Mutating a minibinder against a sugar ABC transporter ATPase

The target was a Burkholderiaceae protein annotated as a sugar ABC transporter ATPase, possibly just one domain of it. Its site combined a helix and neighboring strands, with hydrophobic side chains among several arginines and a glutamate.

Target sequence: MKRFLLLLPAALLAACGSAPSSDSAASGSAPMIYVSSARPAHAIANCLDSRLSGTEQSQHNGVTDITVGSRSYFVTLTPSGGGSVVKVVRGTGSEPAEEAMRFAIARCVI

Starting binder, 76 residues: DEEIRYIIILIRYLDEYENEKSDEKMLKIVKKIILEIVKEFLKKNPKSKPLTIIFSILFGGDDKEAQKEIQKILFS

The two are predicted to dock like this:
Amino acid sequence: MKRFLLLLPAALLAACGSAPSSDSAASGSAPMIYVSSARPAHAIANCLDSRLSGTEQSQHNGVTDITVGSRSYFVTLTPSGGGSVVKVVRGTGSEPAEEAMRFAIARCVI
Amino acid sequence: DEEIRYIIILIRYLDEYENEKSDEKMLKIVKKIILEIVKEFLKKNPKSKPLTIIFSILFGGDDKEAQKEIQKILFS
Repeated sequence: MKRFLLLLPAALLAACGSAPSSDSAASGSAPMIYVSSARPAHAIANCLDSRLSGTEQSQHNGVTDITVGSRSYFVTLTPSGGGSVVKVVRGTGSEPAEEAMRFAIARCVI
Repeated sequence: DEEIRYIIILIRYLDEYENEKSDEKMLKIVKKIILEIVKEFLKKNPKSKPLTIIFSILFGGDDKEAQKEIQKILFS
């Protein structure tokens, strides 16, 4: 019996270790918010800019990226069917508090 | 449609309160009130996209108890 084959069952590592904990969440962890909105990206971006401090916006290929605070949250607005797909990823900062951020997103996206 | 409007009005009042002085305990209390409103309306209209969007924004990922409650309503 080959002990090396038993090591490969412990290769649950190959399935498990590569996906969840890792950099496979390419820009960090799973998104904090991921929703479809009927509002166009420019309306959402303007709303967030007016309600949140320290926003920086940029655009590439029709996609709007918004950084909130000092890398506290990263918002991506992707045009889709007359509305937008809204993705929010947590960064390393703590301002604003997550609950305050969630209410700001709700206000601007609904 | 009126249900969504009530939730939007509530979020607006919170937003004004937050600009003055945020209190995380108050936010959590209001978040619980919104959850009960969302649950009640989803029982009547489980395919409401606006309500599921509101829930996803406010309770996504971090409130596993709330997610279990909503999933029971949606998948029951």

Nothing was measured in a laboratory: all structures and outcomes here were computed. Each step mutated the best binder so far, called the parent, which was kept unless a replacement is stated.

Step 1. Leucine 14 to lysine changed a first-helix residue that lay against the target's Phe103. The mutation was predicted to be harmless. Lysine kept that contact, probably because its long hydrocarbon stem can stand in for leucine.

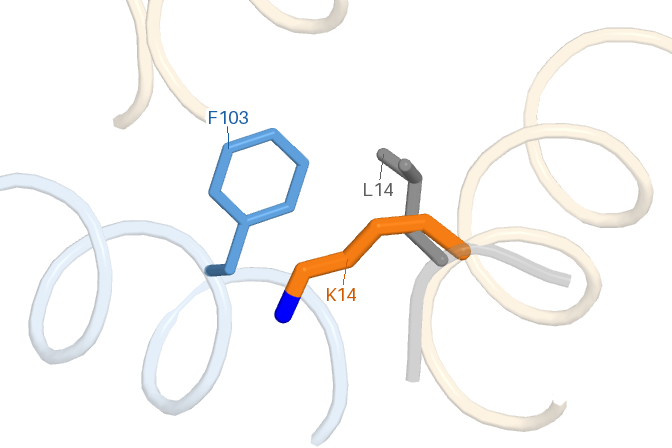
Leucine 14 to lysine beside the target's Phe103, with the old side chain gray, the new one orange and target residues blue. Dashes in these pictures mark polar contacts in a single prediction; only those that persist from model to model count as bonds in the text.

Step 2. Leucine 14 to threonine came with isoleucine 57 to tryptophan. Leu14 had touched the target's Phe103, while Ile57, in the third helix, nestled among its Ile33, Val35, Ile105, Ala106 and Val109. The variant was a far poorer predicted binder. No reliable bound arrangement emerged. Tryptophan may have overfilled the pocket, though threonine could also be responsible.

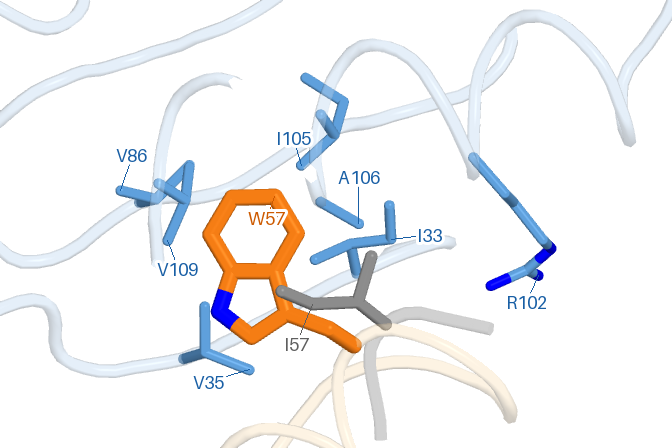
Isoleucine 57 to tryptophan, overlaid on the parent's pose near the target's Ile33, Val35, Ile105 and Ala106.

Step 3. Leucine 58 to tryptophan altered a third-helix residue resting on the target's Arg102 and Phe103. It was computed to be highly unfavorable. The binder could not be placed with confidence, suggesting too little room for the double ring.

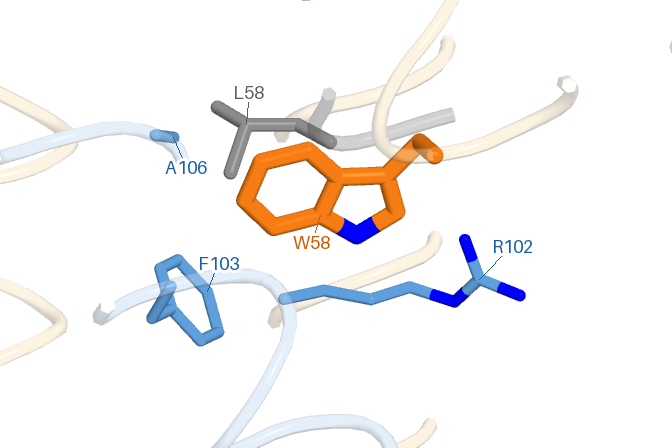
Leucine 58 to tryptophan near the target's Arg102, Phe103 and Ala106.

Step 4. Aspartate 62 to histidine replaced a loop residue that formed a salt bridge with the target's Arg90 but also sat near its like-charged Glu98. This was predicted to impair binding. Histidine merely grazed the target's Tyr34, so it may have given up the bridge for little in return.

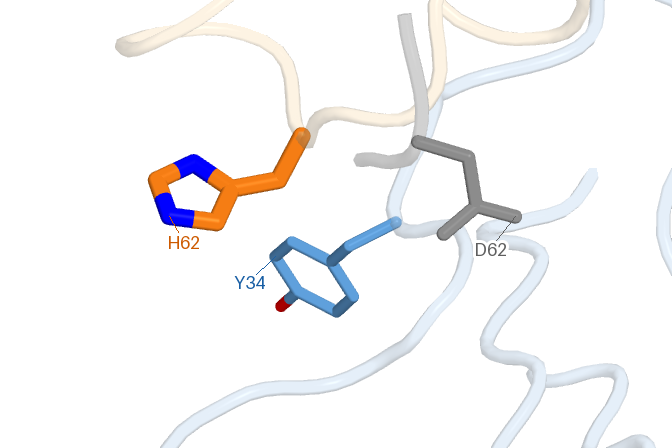
Aspartate 62 to histidine near the target's Tyr34.

Step 5. Leucine 58 to tyrosine revisited the contact with the target's Arg102 and Phe103. The variant underperformed badly in silico. Again the model found no convincing complex, supporting the inference that large aromatic rings fit poorly here.

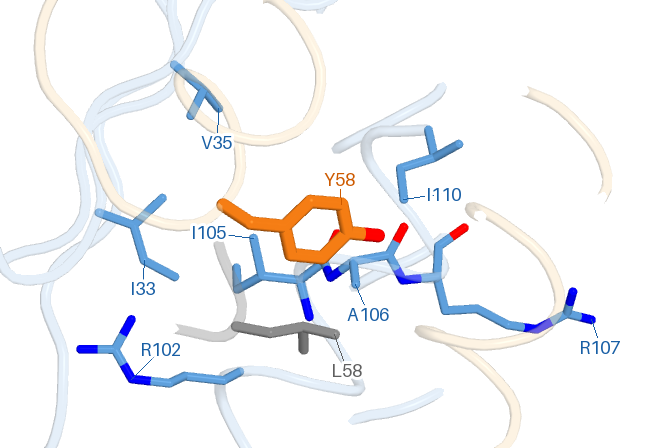
Leucine 58 to tyrosine, overlaid on the parent's pose near the target's Arg102, Ile105 and Ala106.

Step 6. Isoleucine 8 to proline accompanied aspartate 62 to glutamine; the old residues met the target's Ile110 and Arg90, respectively. Together they were computed to be roughly neutral. The binder shifted, its Ile11 reaching the target's Ile110 as Pro8 lost contact. Gln62 hydrogen-bonded to the target's Glu98, perhaps offsetting the lost salt bridge in a way histidine had not.

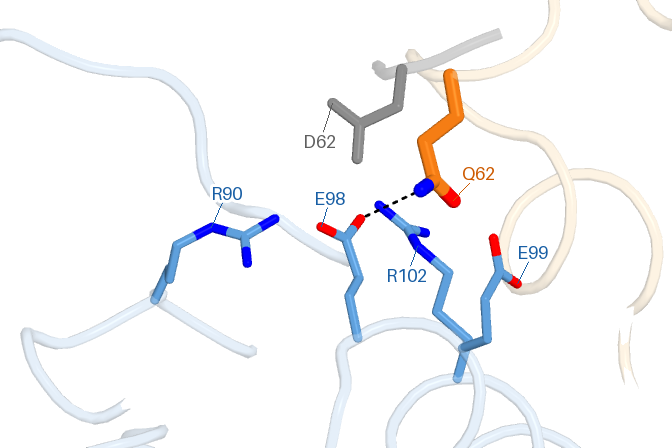
Aspartate 62 to glutamine among the target's Arg90, Glu98, Glu99 and Arg102.

Step 7. Leucine 27 to glutamine was paired with aspartate 63 to alanine. Leu27, in the second helix, leaned on the target's Glu99 and Phe103; Asp63, in the fourth, had no lasting target contact. The variant was a far better predicted binder and became the parent. In a shifted pose, Gln27 left the interface, while Ala63 touched the target's Tyr34 and made a backbone hydrogen bond with its Pro31. The binder's Ile7 and Ile11 now met the target's Ile110. A small, uncharged residue may have let the fourth helix approach the strand, but neither mutation was tested alone.

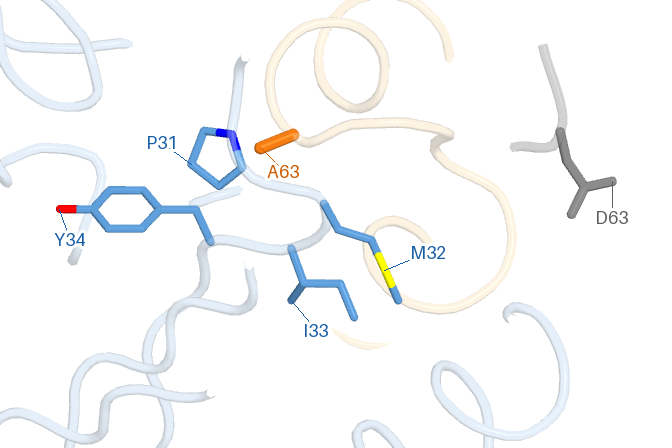
Aspartate 63 to alanine beside the target's Pro31, Met32, Ile33 and Tyr34.

Step 8. Tyrosine 17 to valine changed a first-helix residue that, in this parent, hydrogen-bonded to the target's Glu99 and lay against Phe103. It was predicted to be very harmful. Valine held neither contact, and the binder moved. A short side chain without a hydroxyl probably could not span the gap.

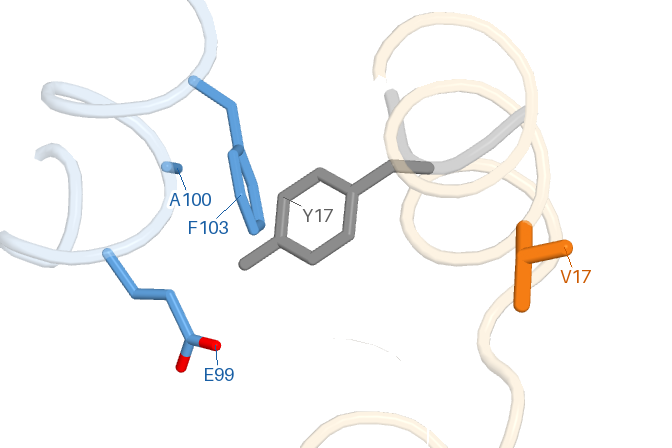
Tyrosine 17 to valine near the target's Glu99, Ala100 and Phe103.

Step 9. Isoleucine 53 to lysine altered the third helix where it touched the target's Val35. Binding was predicted to be greatly impaired. Lysine kept that contact and hydrogen-bonded to the backbone of the target's Ser36, but the binder's Tyr17 lost its hydrogen bond. Placing a charge on this largely nonpolar patch may have cost more than the new bond repaid.

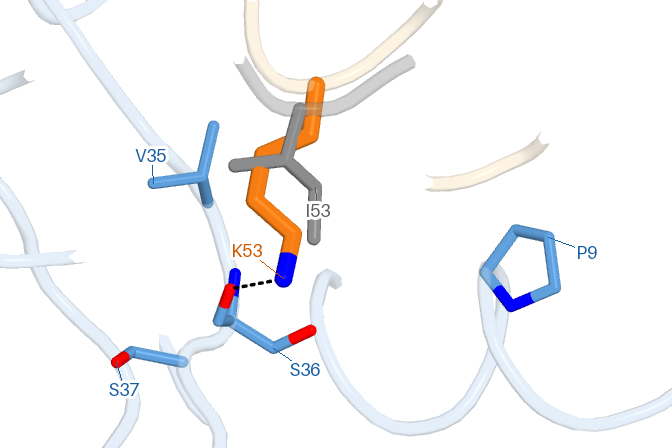
Isoleucine 53 to lysine beside the target's Val35, Ser36 and Ser37.

Step 10. Aspartate 15 to glutamate came with tyrosine 17 to phenylalanine. Asp15 formed salt bridges with the target's Arg51 and Arg107, and Tyr17 engaged its Glu99 and Phe103. The pair was computed to be unfavorable. The pose changed, Glu15 bridged only to Arg51, and Phe17 had no consistent contact. Either the acid's extra length or the missing hydroxyl could have been responsible.

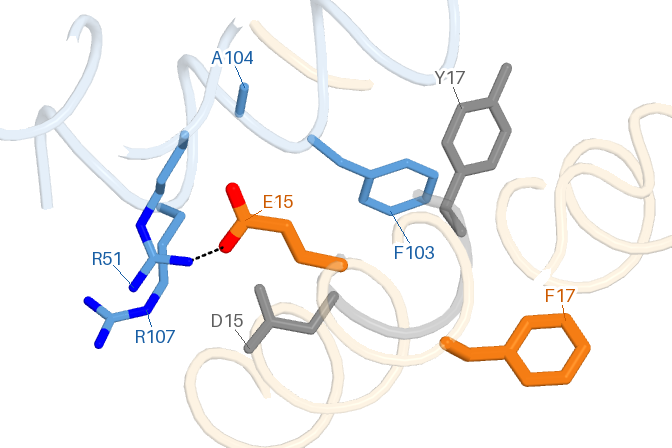
Aspartate 15 to glutamate and tyrosine 17 to phenylalanine near the target's Arg51, Phe103 and Arg107.

Step 11. Isoleucine 53 to methionine returned to the residue facing the target's Val35. This variant outperformed the parent in silico and replaced it. Methionine retained Val35 and also reached the target's Ser37 and Val109. It probably supplied reach without lysine's charge.

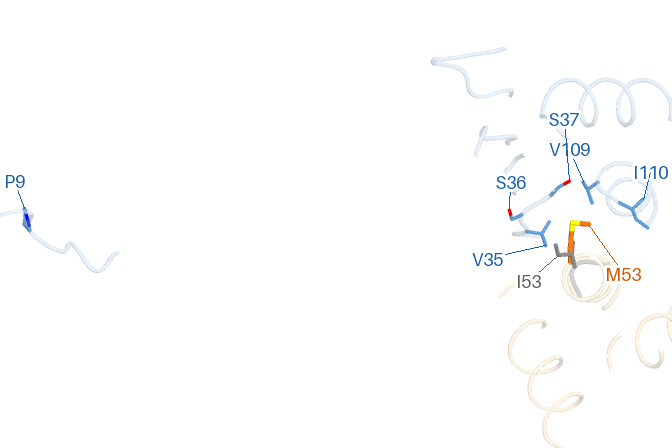
Isoleucine 53 to methionine among the target's Val35, Ser37, Val109 and Ile110.

Step 12. Leucine 14 to isoleucine reshaped a side chain that now touched the target's Phe103, Ala106 and Arg107. The swap was predicted to be harmless, with no clear gain. Isoleucine let go of Ala106 but kept the others, so similar nonpolar bulk apparently sufficed.

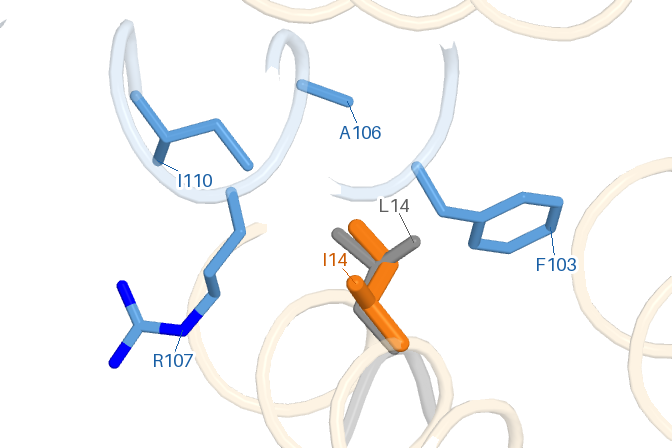
Leucine 14 to isoleucine near the target's Phe103, Ala106 and Arg107.

Step 13. Glutamate 18 to asparagine was combined with methionine 53 to valine. Glu18 formed a salt bridge with the target's Arg51, and Met53 spanned its Val35, Ser37 and Val109. A far poorer predicted binder resulted. Asn18 only brushed the target, and Val53 reached just Val35. Lost charge and lost reach were both plausible causes.

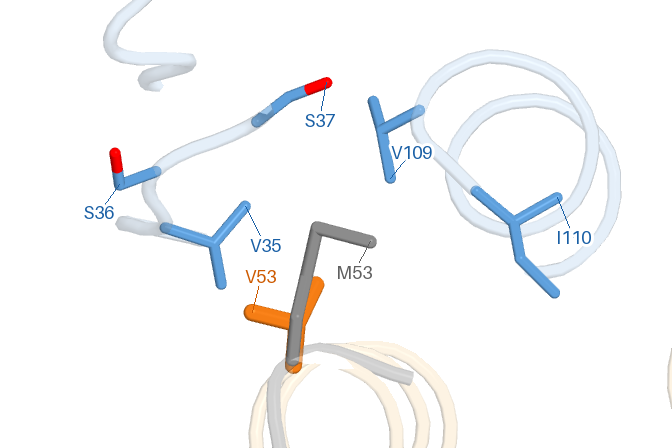
Methionine 53 to valine near the target's Val35, Ser37 and Val109.

Step 14. Leucine 10 to methionine changed a first-helix residue that scarcely reached the target's Ile110. It was computed to be strongly unfavorable. Methionine made no stable target contact, and the binder's Ile7 and Ile11 came off Ile110. The direct contacts do not explain so large an effect; Leu10 may have helped position its helix.

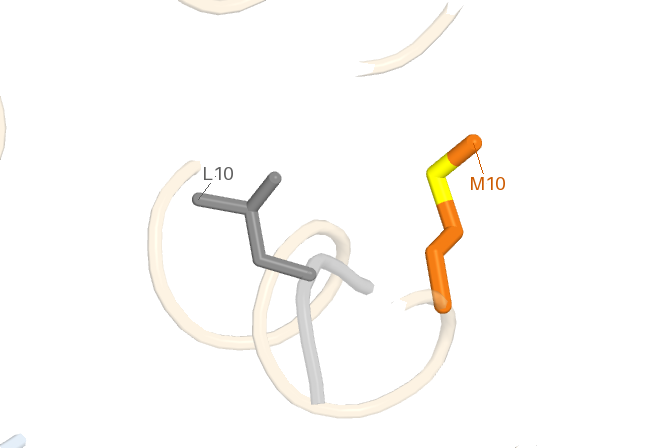
Leucine 10 to methionine, with no target residue near enough to draw.

Step 15. Tyrosine 17 to alanine accompanied isoleucine 57 to alanine. Tyr17 engaged the target's Glu99 and Phe103, while Ile57 occupied the pocket lined by its Ile33, Val35, Ile105 and Ala106. The variant greatly underperformed in silico. Ala17 lost contact, and Ala57 kept only Ala106 and a backbone hydrogen bond to the target's Arg102. An emptier pocket probably contributed, although shortening residue 17 alone had already been very costly.

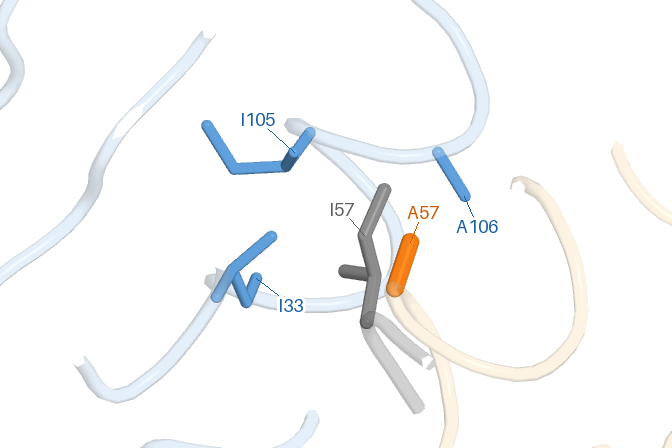
Isoleucine 57 to alanine near the target's Ile33, Ile105 and Ala106.

Step 16. Leucine 14 to serine again changed the residue against the target's Phe103, Ala106 and Arg107. The prediction was for severely impaired binding. Serine touched only Phe103, and the binder's Tyr17 lost its hydrogen bond. Since lysine and isoleucine had been tolerated, this position seemed to need a substantial hydrocarbon portion.

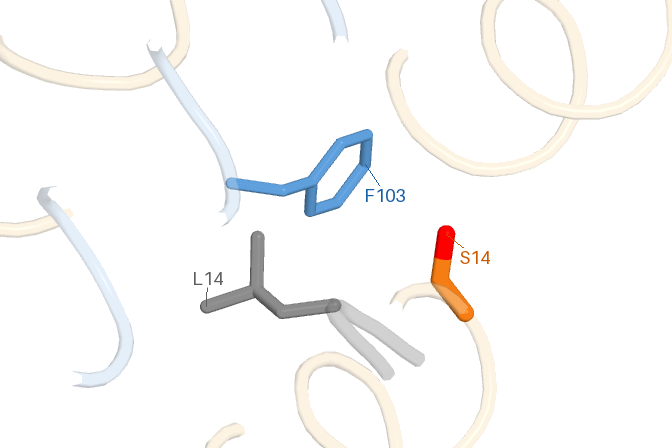
Leucine 14 to serine beside the target's Phe103.

Step 17. Isoleucine 7 to leucine came with aspartate 15 to asparagine. Ile7 rested on the target's Ile110, and Asp15 paired with its Arg51 and Arg107. The combination was predicted to be very harmful. Leu7 barely reached Ile110, while Asn15 hydrogen-bonded to the same arginines. Neutral hydrogen bonds may have been weak substitutes for salt bridges, but the two mutations were not separated.

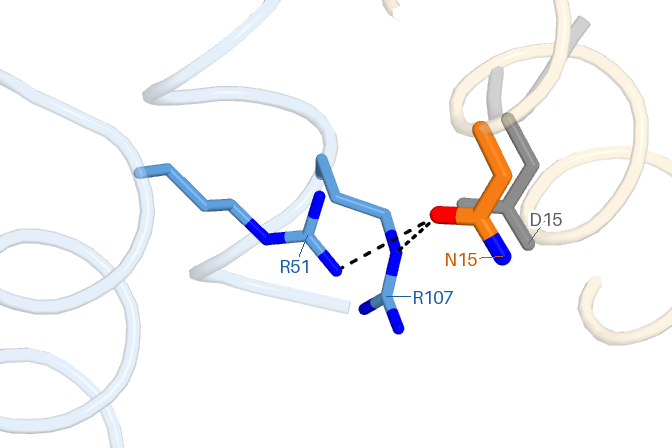
Aspartate 15 to asparagine beside the target's Arg51 and Arg107.

Step 18. Isoleucine 54 to phenylalanine enlarged a third-helix residue touching the target's Ala106 and Ile110. This was computed to be highly unfavorable. The ring kept those partners, but the binder's Leu58 parted from the target's Arg102, and its Asp62 from Arg90. The added bulk may have wedged neighboring residues away.

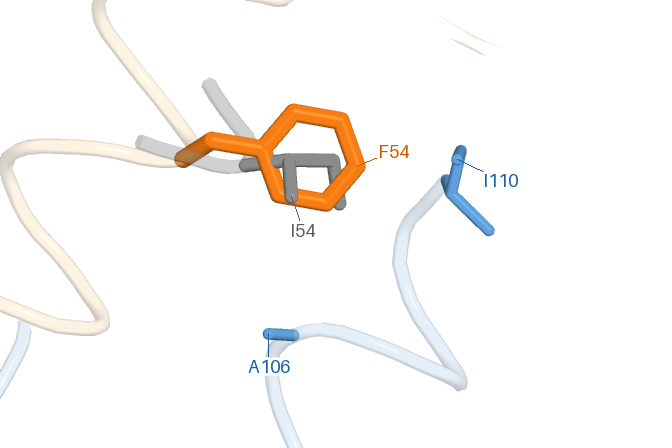
Isoleucine 54 to phenylalanine against the target's Ala106 and Ile110.

Step 19. Lysine 31 to leucine replaced a second-helix residue that touched the target's Phe103 and formed a salt bridge with its Glu99. The variant was a much poorer predicted binder. Leucine kept only Phe103. The binder's Lys28 took over the bridge, but its Asp15 lost the target's Arg51, suggesting that Lys31 had helped align the wider interface.

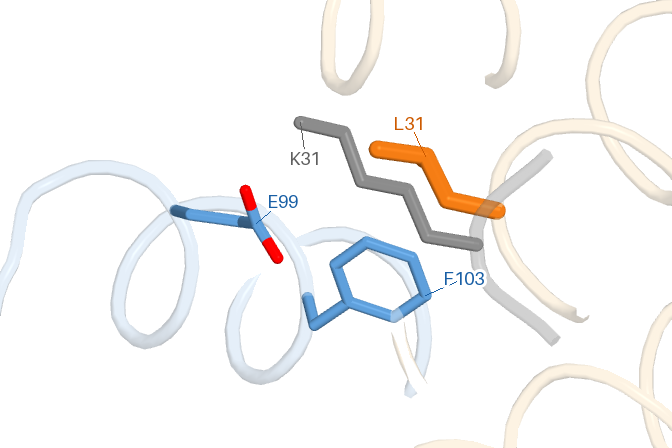
Lysine 31 to leucine near the target's Glu99 and Phe103.

The best design was that of step 11, carrying leucine 27 to glutamine, isoleucine 53 to methionine and aspartate 63 to alanine. It was a far better predicted binder than the start, with a confidently modelled interface.

Final binder: DEEIRYIIILIRYLDEYENEKSDEKMQKIVKKIILEIVKEFLKKNPKSKPLTMIFSILFGGDAKEAQKEIQKILFS

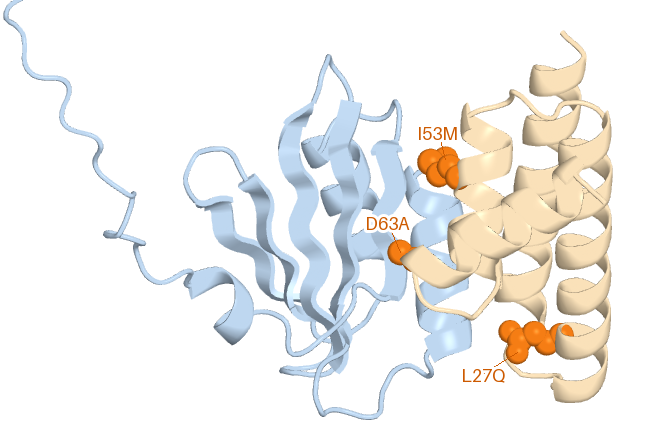
The final complex, with the target pale blue, the binder pale orange and the side chains that differ from the start as orange spheres.

The predictions favored a closely fitted aliphatic core: the binder's Ile54, Ile57 and Leu58 against the target's helix and adjoining strand, Met53 stretching from the target's Val35 to Val109, and a leucine-sized residue at binder position 14 on the target's Phe103. The binder's Ile7 and Ile11 covered the target's Ile110.

Around that core, they favored the binder's Tyr17 and Lys31 facing the target's Glu99. Less certainly, since the evidence came from paired mutations, they favored the binder's Asp15 and Glu18 opposite the target's Arg51 and Arg107, and Ala63 beside the strand together with Gln27. The binder's Asp62 paired with the target's Arg90, though glutamine was tolerated in one combination. On the binder, the predictions argued against aromatic rings at 54 and 58, lysine at 53, small residues at 14 and 17, leucine at 31, histidine at 62 and methionine at 10.